The chemical problem at this site is a mixed surface. The target, a HEPN domain-containing protein from Methanobrevibacter, presents helices and loops where greasy and aromatic side chains lie among charged ones, and a binder has to cover the former while accommodating the latter. Here that job falls to a 64-residue minibinder that meets the target with two helices.

Target sequence: MFTKLIYENKEDLIPDSCDDRCINSTIINRSYYSAYSYSSLWLNNKYNFKVKKSWDFINDNEQYKSEHRQVIDELKYKKQFTCSNKLMECKRIRNIADYEMFHDITDKDVENCFKNMEYIIKKLKLEL

Starting binder: MEREMSESERERRRRRKRRRAKELLAKIDKEMFDFILEVEKENGELSEEQKEILGKFLKAFMSG

In silico complex, binder last:
Amino acid sequence: MFTKLIYENKEDLIPDSCDDRCINSTIINRSYYSAYSYSSLWLNNKYNFKVKKSWDFINDNEQYKSEHRQVIDELKYKKQFTCSNKLMECKRIRNIADYEMFHDITDKDVENCFKNMEYIIKKLKLEL
Amino acid sequence: MEREMSESERERRRRRKRRRAKELLAKIDKEMFDFILEVEKENGELSEEQKEILGKFLKAFMSG
């Protein structure tokens, strides 16, 4: 069902108007969100982990932590230190791609983010 | 570093980069789709938490 819906609604992610930086940013974003979503699903499937929402931090009088940071930290708590570090590095590069438009995004940055995503998915699959 | 390339060389380089990018994007999507299928097989149905996680991914994937 889920995969069928995705297949039927797939769109061109790199239209002709997309320049080199746009192409690189697209791959980085896809790599990061795949690695992040995979990690979140792995943590939920295996440990019932669910990210705490921002309002819940206020209600519990706790120091705020973003959903993405919670996933990165939870991987560490589950002794997935390398996956946690690689996901954090992908997050940093994705933030640069999204918010620092004058900062160059290289083919090397793309390769590193993609390889980190591959590592995370492969490693967590073995731990299923 | 600045390099002057012919228009034909720039166009060939652009085509190669776009082809490679499409290959990487397809591989990323395949890895994620394979995992979603595995989770559905293991659990029978996705939990509400799992649907929320995948919903965020799917929104970025389909709509940009």

All structures and effects on binding below come from computation, with nothing measured at the bench. Every replacement is in the binder, and each mutant is built on and compared with the baseline, meaning the best design up to that point.

The first mutant is I36A, in helix 1, where Ile36 only grazes the target's Phe2. According to the prediction, I36A makes the binder better at holding the target, so it enters the baseline. Ala36 rests against the target's Thr3. A small side chain may let the helix settle more comfortably beside the target's N-terminus, though contacts also shift farther away, around the binder's Arg18.

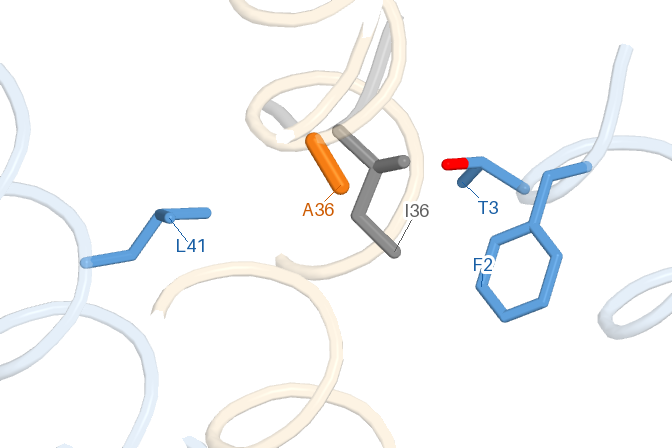
I36A near target Phe2, Thr3 and Leu41, with the old side chain gray, the new one orange and target residues blue. Dashes in these pictures mark polar contacts in a single prediction; some don't hold up in repeat predictions, and the text doesn't count them.

F35L changes the neighboring Phe35, whose ring lies against the target's Tyr38, Leu41, Trp42 and Leu128. When you put F35L into the binder, predicted affinity falls, and Phe35 stays. Leucine keeps Tyr38 and Leu41 but misses Trp42 and Leu128. Being hydrophobic is apparently not enough, and this patch seems to need the reach and flat face of a ring.

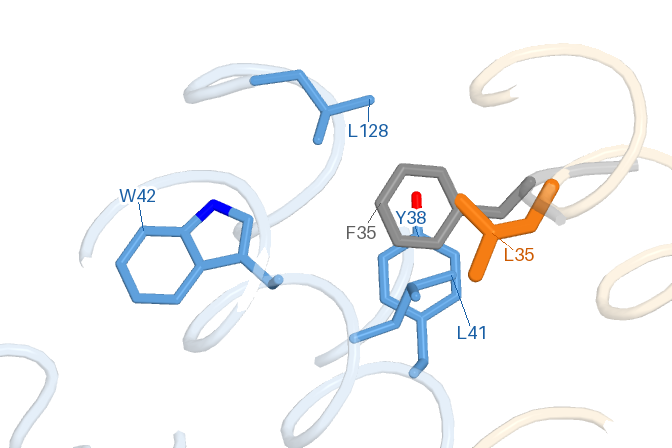
F35L with target Tyr38, Leu41, Trp42 and Leu128.

D29V replaces a helix 1 aspartate that touches the target's Lys10 and forms a salt bridge with its Arg30. The D29V variant is predicted to keep its affinity, which leaves the baseline unchanged. Valine finds no lasting partner on the target. The salt bridge may be worth little overall, since pairing charges also means stripping water from them.

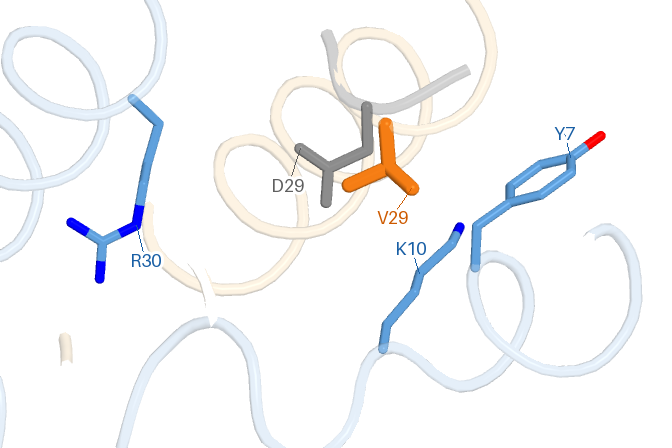
D29V with target Tyr7, Lys10 and Arg30.

E42Y sits late in helix 1, where Glu42 just brushes the target's Asn45. It likely makes the design a looser binder than the baseline and is dropped. Tyrosine makes no steady target contact, so the binder trades a soluble, helix-friendly residue for a ring with nothing to cover. The local contacts do not really explain the loss.

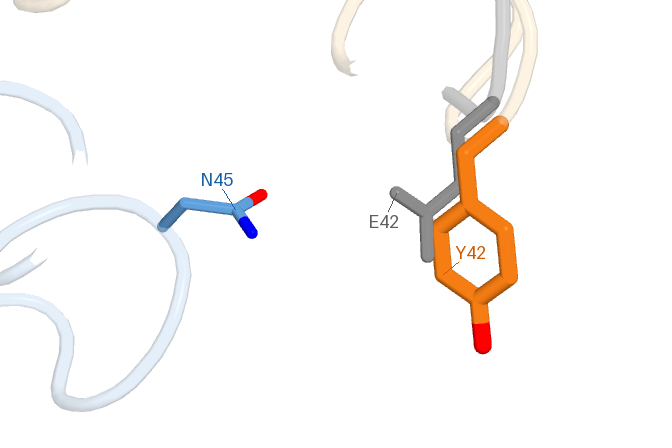
E42Y beside target Asn45.

D29Q returns to Asp29 and its contacts with the target's Lys10 and Arg30. The model estimates that D29Q does not change binding, and aspartate is retained. Glutamine only skims the target's Ile6 and Asn9. With both a nonpolar and a neutral polar substitute tolerated, the negative charge here looks dispensable.

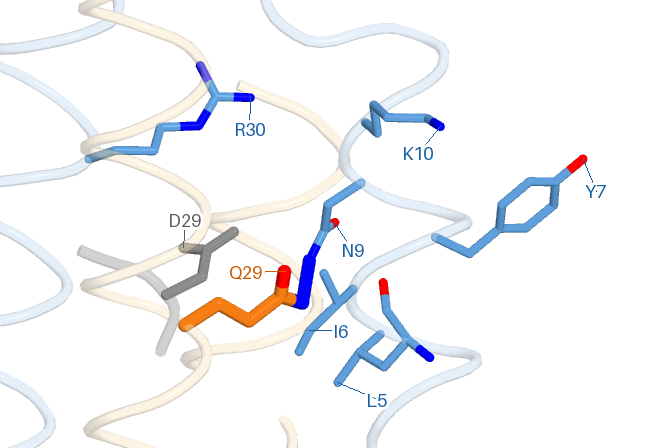
D29Q with target Ile6, Asn9, Lys10, Arg30 and their neighbors.

N43Q lengthens Asn43, a helix 1 residue that hydrogen bonds to the target's Asn45. After N43Q, the binder likely binds as before, so the baseline stands. Glutamine gives up the bond and makes only glancing contact with Asn45. Water can probably satisfy these amides about as well as they satisfy each other.

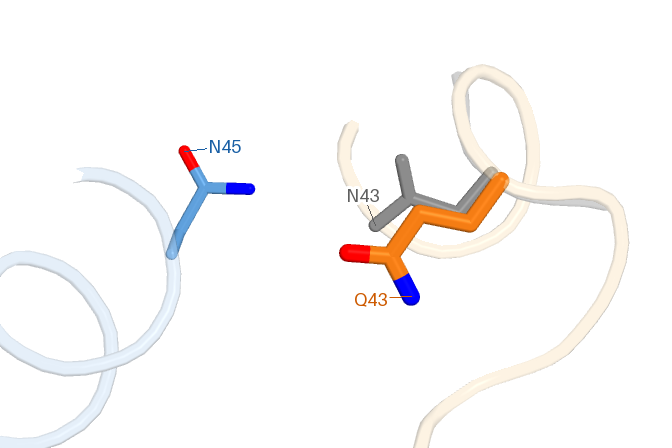
N43Q beside target Asn45.

F61M is near the end of helix 2, where Phe61 meets the target's Lys10, Leu13 and Arg30. By the prediction, it leaves the binder no better or worse at holding the target, and it is not adopted. Methionine keeps only Arg30, which suggests that the ring's extra contacts add little.

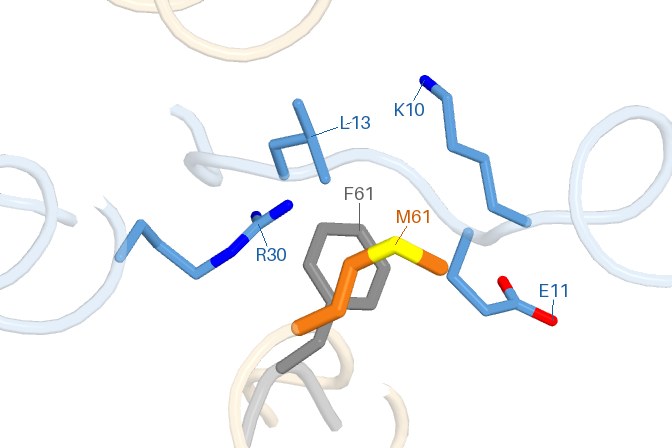
F61M with target Lys10, Glu11, Leu13 and Arg30.

E31Y replaces Glu31 in helix 1, which leans on the target's Ile121 and pairs with its Lys125. With E31Y in the binder, computed affinity holds, and glutamate stays. Tyrosine lies along the target's Met117, Glu118 and Ile121 and hydrogen bonds to Glu118. This looks like an even trade of a salt bridge for more surface contact and a new polar partner.

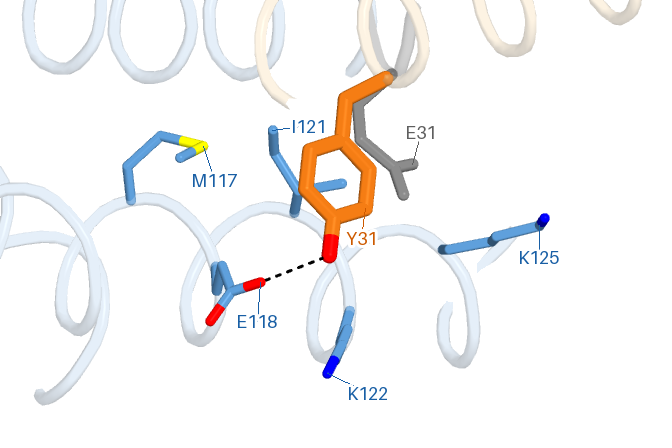
E31Y with target Met117, Glu118, Ile121, Lys122 and Lys125.

F33Y adds a hydroxyl to the binder's Phe33, a helix 1 ring nestled against the target's Thr3, Ile6 and Tyr7. This variant loses predicted affinity and is set aside. The new tyrosine keeps Thr3 but loses Ile6 and Tyr7. The hydroxyl may be hard to fit or to hydrate there, pushing the ring off its nonpolar partners.

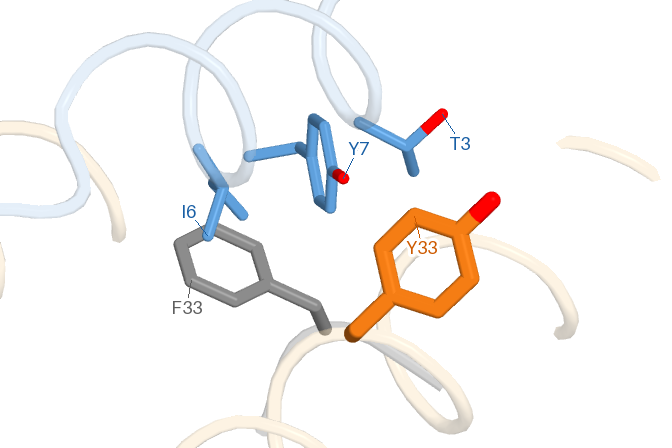
F33Y with target Thr3, Ile6 and Tyr7.

K22D+E49K reverses a charge in each helix. Lys22 forms a salt bridge with the target's Asp12 and lies against its Ile14, while Glu49 touches the target's Lys50. The pair likely makes a far looser binder than the baseline, and neither replacement is kept. Asp22 hardly reaches Asp12 or Ile14, and Lys49, still against Lys50, comes close to the target's positive Lys53. Both now face like charges, so repulsion is a plausible cause, but this mutant cannot divide the blame.

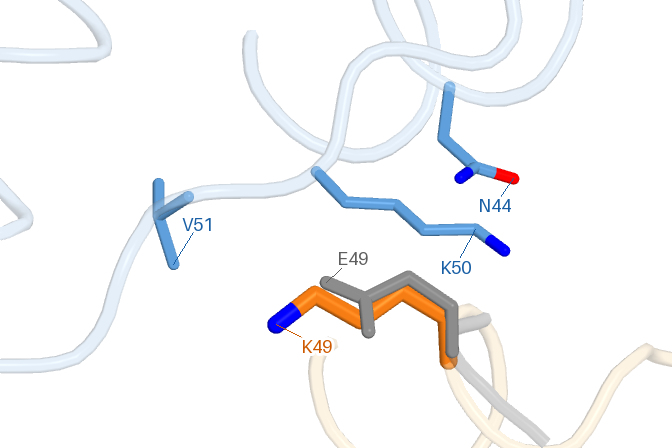
The E49K replacement with target Asn44, Lys50 and Val51.

F57M changes Phe57 in helix 2, which contacts the target's Arg30, Tyr33, Ser34 and Ser37 and makes a backbone hydrogen bond with Arg30. The model estimates that F57M diminishes binding, so phenylalanine remains. Methionine holds on to Ser37 alone. The broad, rigid ring seems to cover this stretch of target helix in a way a flexible chain cannot, even though the same swap is tolerated at position 61.

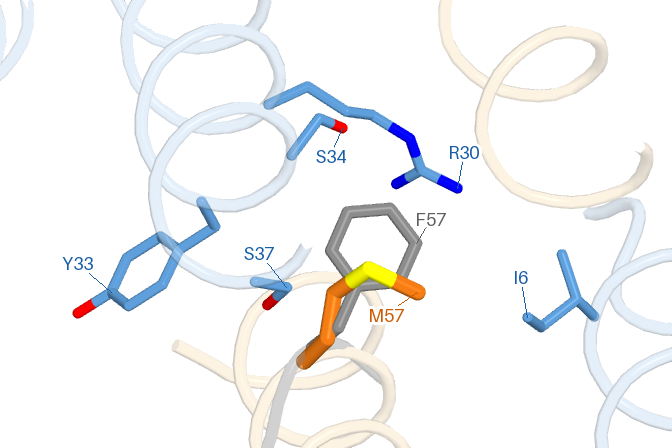
F57M with target Ile6, Arg30, Tyr33, Ser34 and Ser37.

E49Y changes Glu49 on its own, beside the target's Lys50. Afterward the binder likely binds as before, and the baseline is unchanged. Tyrosine touches the target's Asn44 and Lys50 and hydrogen bonds to the backbone of its Val51. Those additions bring no evident gain, and losing the acid brings no evident cost.

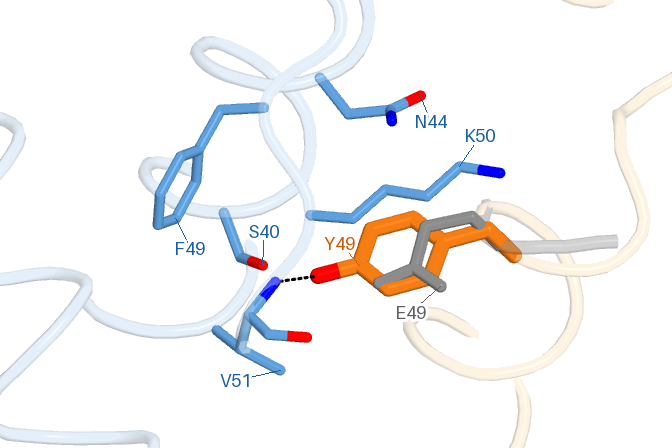
E49Y with target Ser40, Asn44, Phe49, Lys50 and Val51.

A36E revisits Ala36, which sits against the target's Thr3. According to the prediction, it makes the binder worse at holding the target, so alanine stays. Glutamate reaches the target's Met1 and hydrogen bonds to the backbone of Phe2 and Thr3, as well as to the Thr3 side chain. Meanwhile, the binder's Phe33 loses the target's Ile6, and its Phe35 loses Trp42. Since alanine also outdoes isoleucine, a larger residue here may disturb nearby packing by more than new hydrogen bonds can repay.

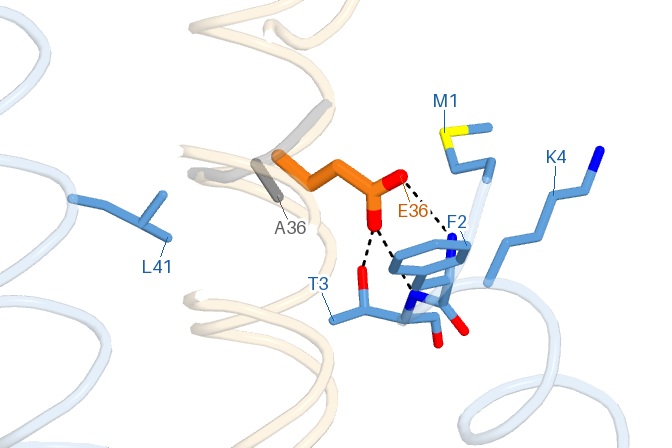
A36E with target Met1, Phe2, Thr3, Lys4 and Leu41.

A21S adds a hydroxyl to Ala21 in helix 1, whose methyl group touches the target's Ile14 and Ile27. When you put A21S into the binder, expected affinity falls, and it is not carried forward. Serine keeps only Ile27. A polar group is probably costly to bury beside isoleucines, and serine also favors a helix less than alanine does.

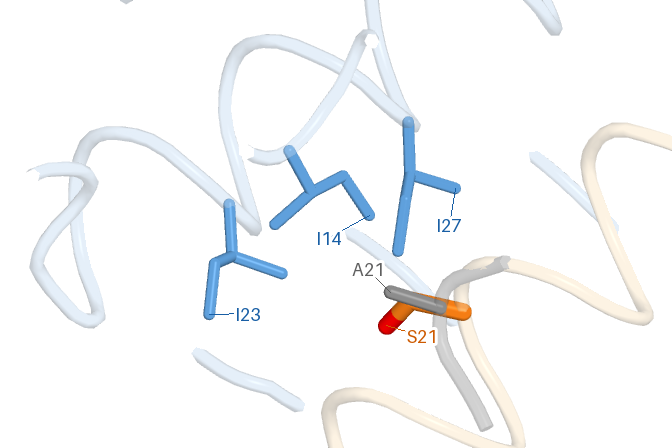
A21S with target Ile14, Ile23 and Ile27.

M32F replaces Met32 in helix 1, which lies against the target's Ser37 and Tyr38. The M32F variant gains predicted affinity and becomes the baseline. Phenylalanine has the same partners, while the binder's Ile28 picks up a backbone hydrogen bond with the target's Ser34 and its Val39 reaches the target's Leu41. The ring may fill the space beside Tyr38 more fully, with less flexibility to give up on binding.

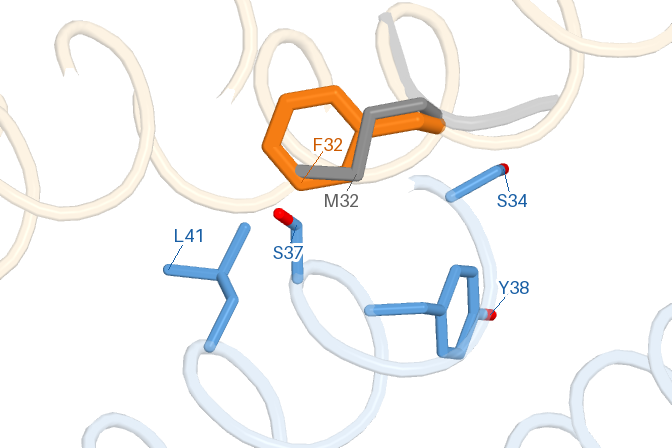
M32F with target Ser34, Ser37, Tyr38 and Leu41.

E49S shortens Glu49, which in this baseline touches the target's Asn44 and Lys50. It likely makes the binder neither tighter nor looser, and glutamate stays. Serine retains just Lys50. Together with the tyrosine result, this suggests the position cares little about size and does not need a negative charge.

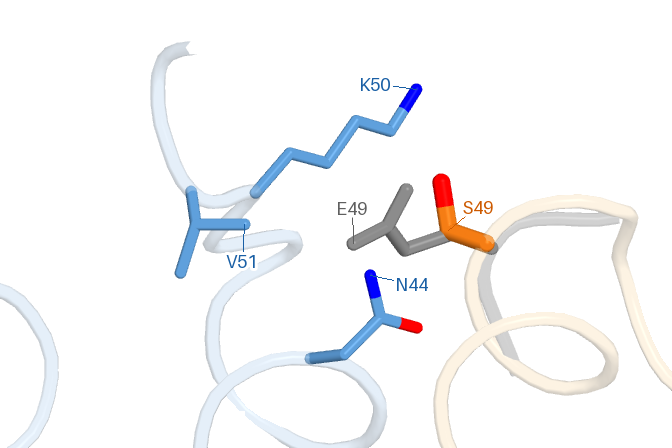
E49S with target Asn44, Lys50 and Val51.

A26I+F35Y changes two places in helix 1. Ala26 scarcely reaches the target's Lys10, while Phe35 covers its Tyr38, Leu41, Trp42 and Leu128. The model estimates that the pair boosts binding, and both replacements are kept. Ile26 lies against the target's Ile6, Tyr7 and Lys10, and Tyr35 preserves the contacts of phenylalanine. Elsewhere, the binder's Lys22 gains a salt bridge with the target's Glu11, and its Phe32 reaches the target's Leu41. The added packing at position 26 is a tempting explanation, but neither replacement is tested alone, so the credit belongs to the pair.

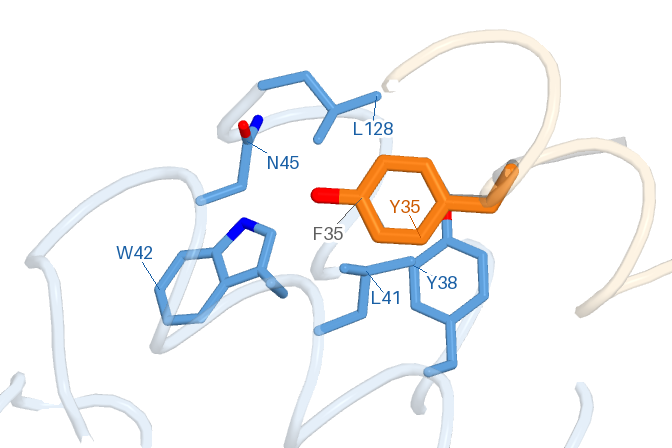
The F35Y replacement with target Tyr38, Leu41, Trp42, Asn45 and Leu128.

The best design overall is therefore A26I+M32F+F35Y+I36A. It is predicted to bind far better than the starting binder, and its interface is modelled with confidence.

Final binder: MEREMSESERERRRRRKRRRAKELLIKIDKEFFDYALEVEKENGELSEEQKEILGKFLKAFMSG

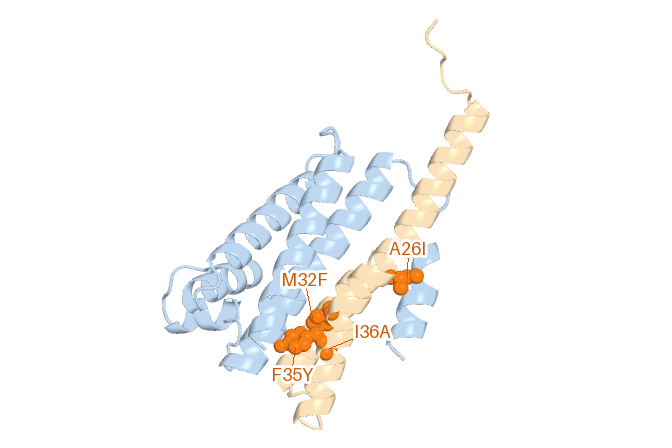
The whole final complex, with the target pale blue, the binder pale orange and the side chains that differ from the start as orange spheres.

What the predictions favor against this target is well-fitted nonpolar and aromatic contact. On helix 1, that means phenylalanine at 32 against the target's Ser37, Tyr38 and Leu41, phenylalanine at 33 against its Ile6, and an aromatic ring at 35 that reaches its Trp42 and Leu128. Isoleucine at 26, facing the target's Ile6, Tyr7 and Lys10, is favored in combination with Tyr35. On helix 2, position 57 prefers phenylalanine along the target's Tyr33, Ser34 and Ser37. Alanine is the best residue tried at both 21 and 36. The binder's Lys17, Arg18, Leu24, Leu25, Ile28 and Ile53 also make contact in the model, but are never varied.

The predictions are more permissive at binder positions 29, 31, 43, 49 and 61, where some replacements shed or swap contacts with little effect. They argue against a hydroxyl at 21 or 33, isoleucine or glutamate at 36, an aliphatic chain in place of the ring at 35 or 57, and tyrosine at 42. They weigh most heavily against the combined charge reversal at 22 and 49, so the safer choice is to keep a positive residue toward the target's Glu11 and Asp12 and to avoid one beside its Lys50 and Lys53.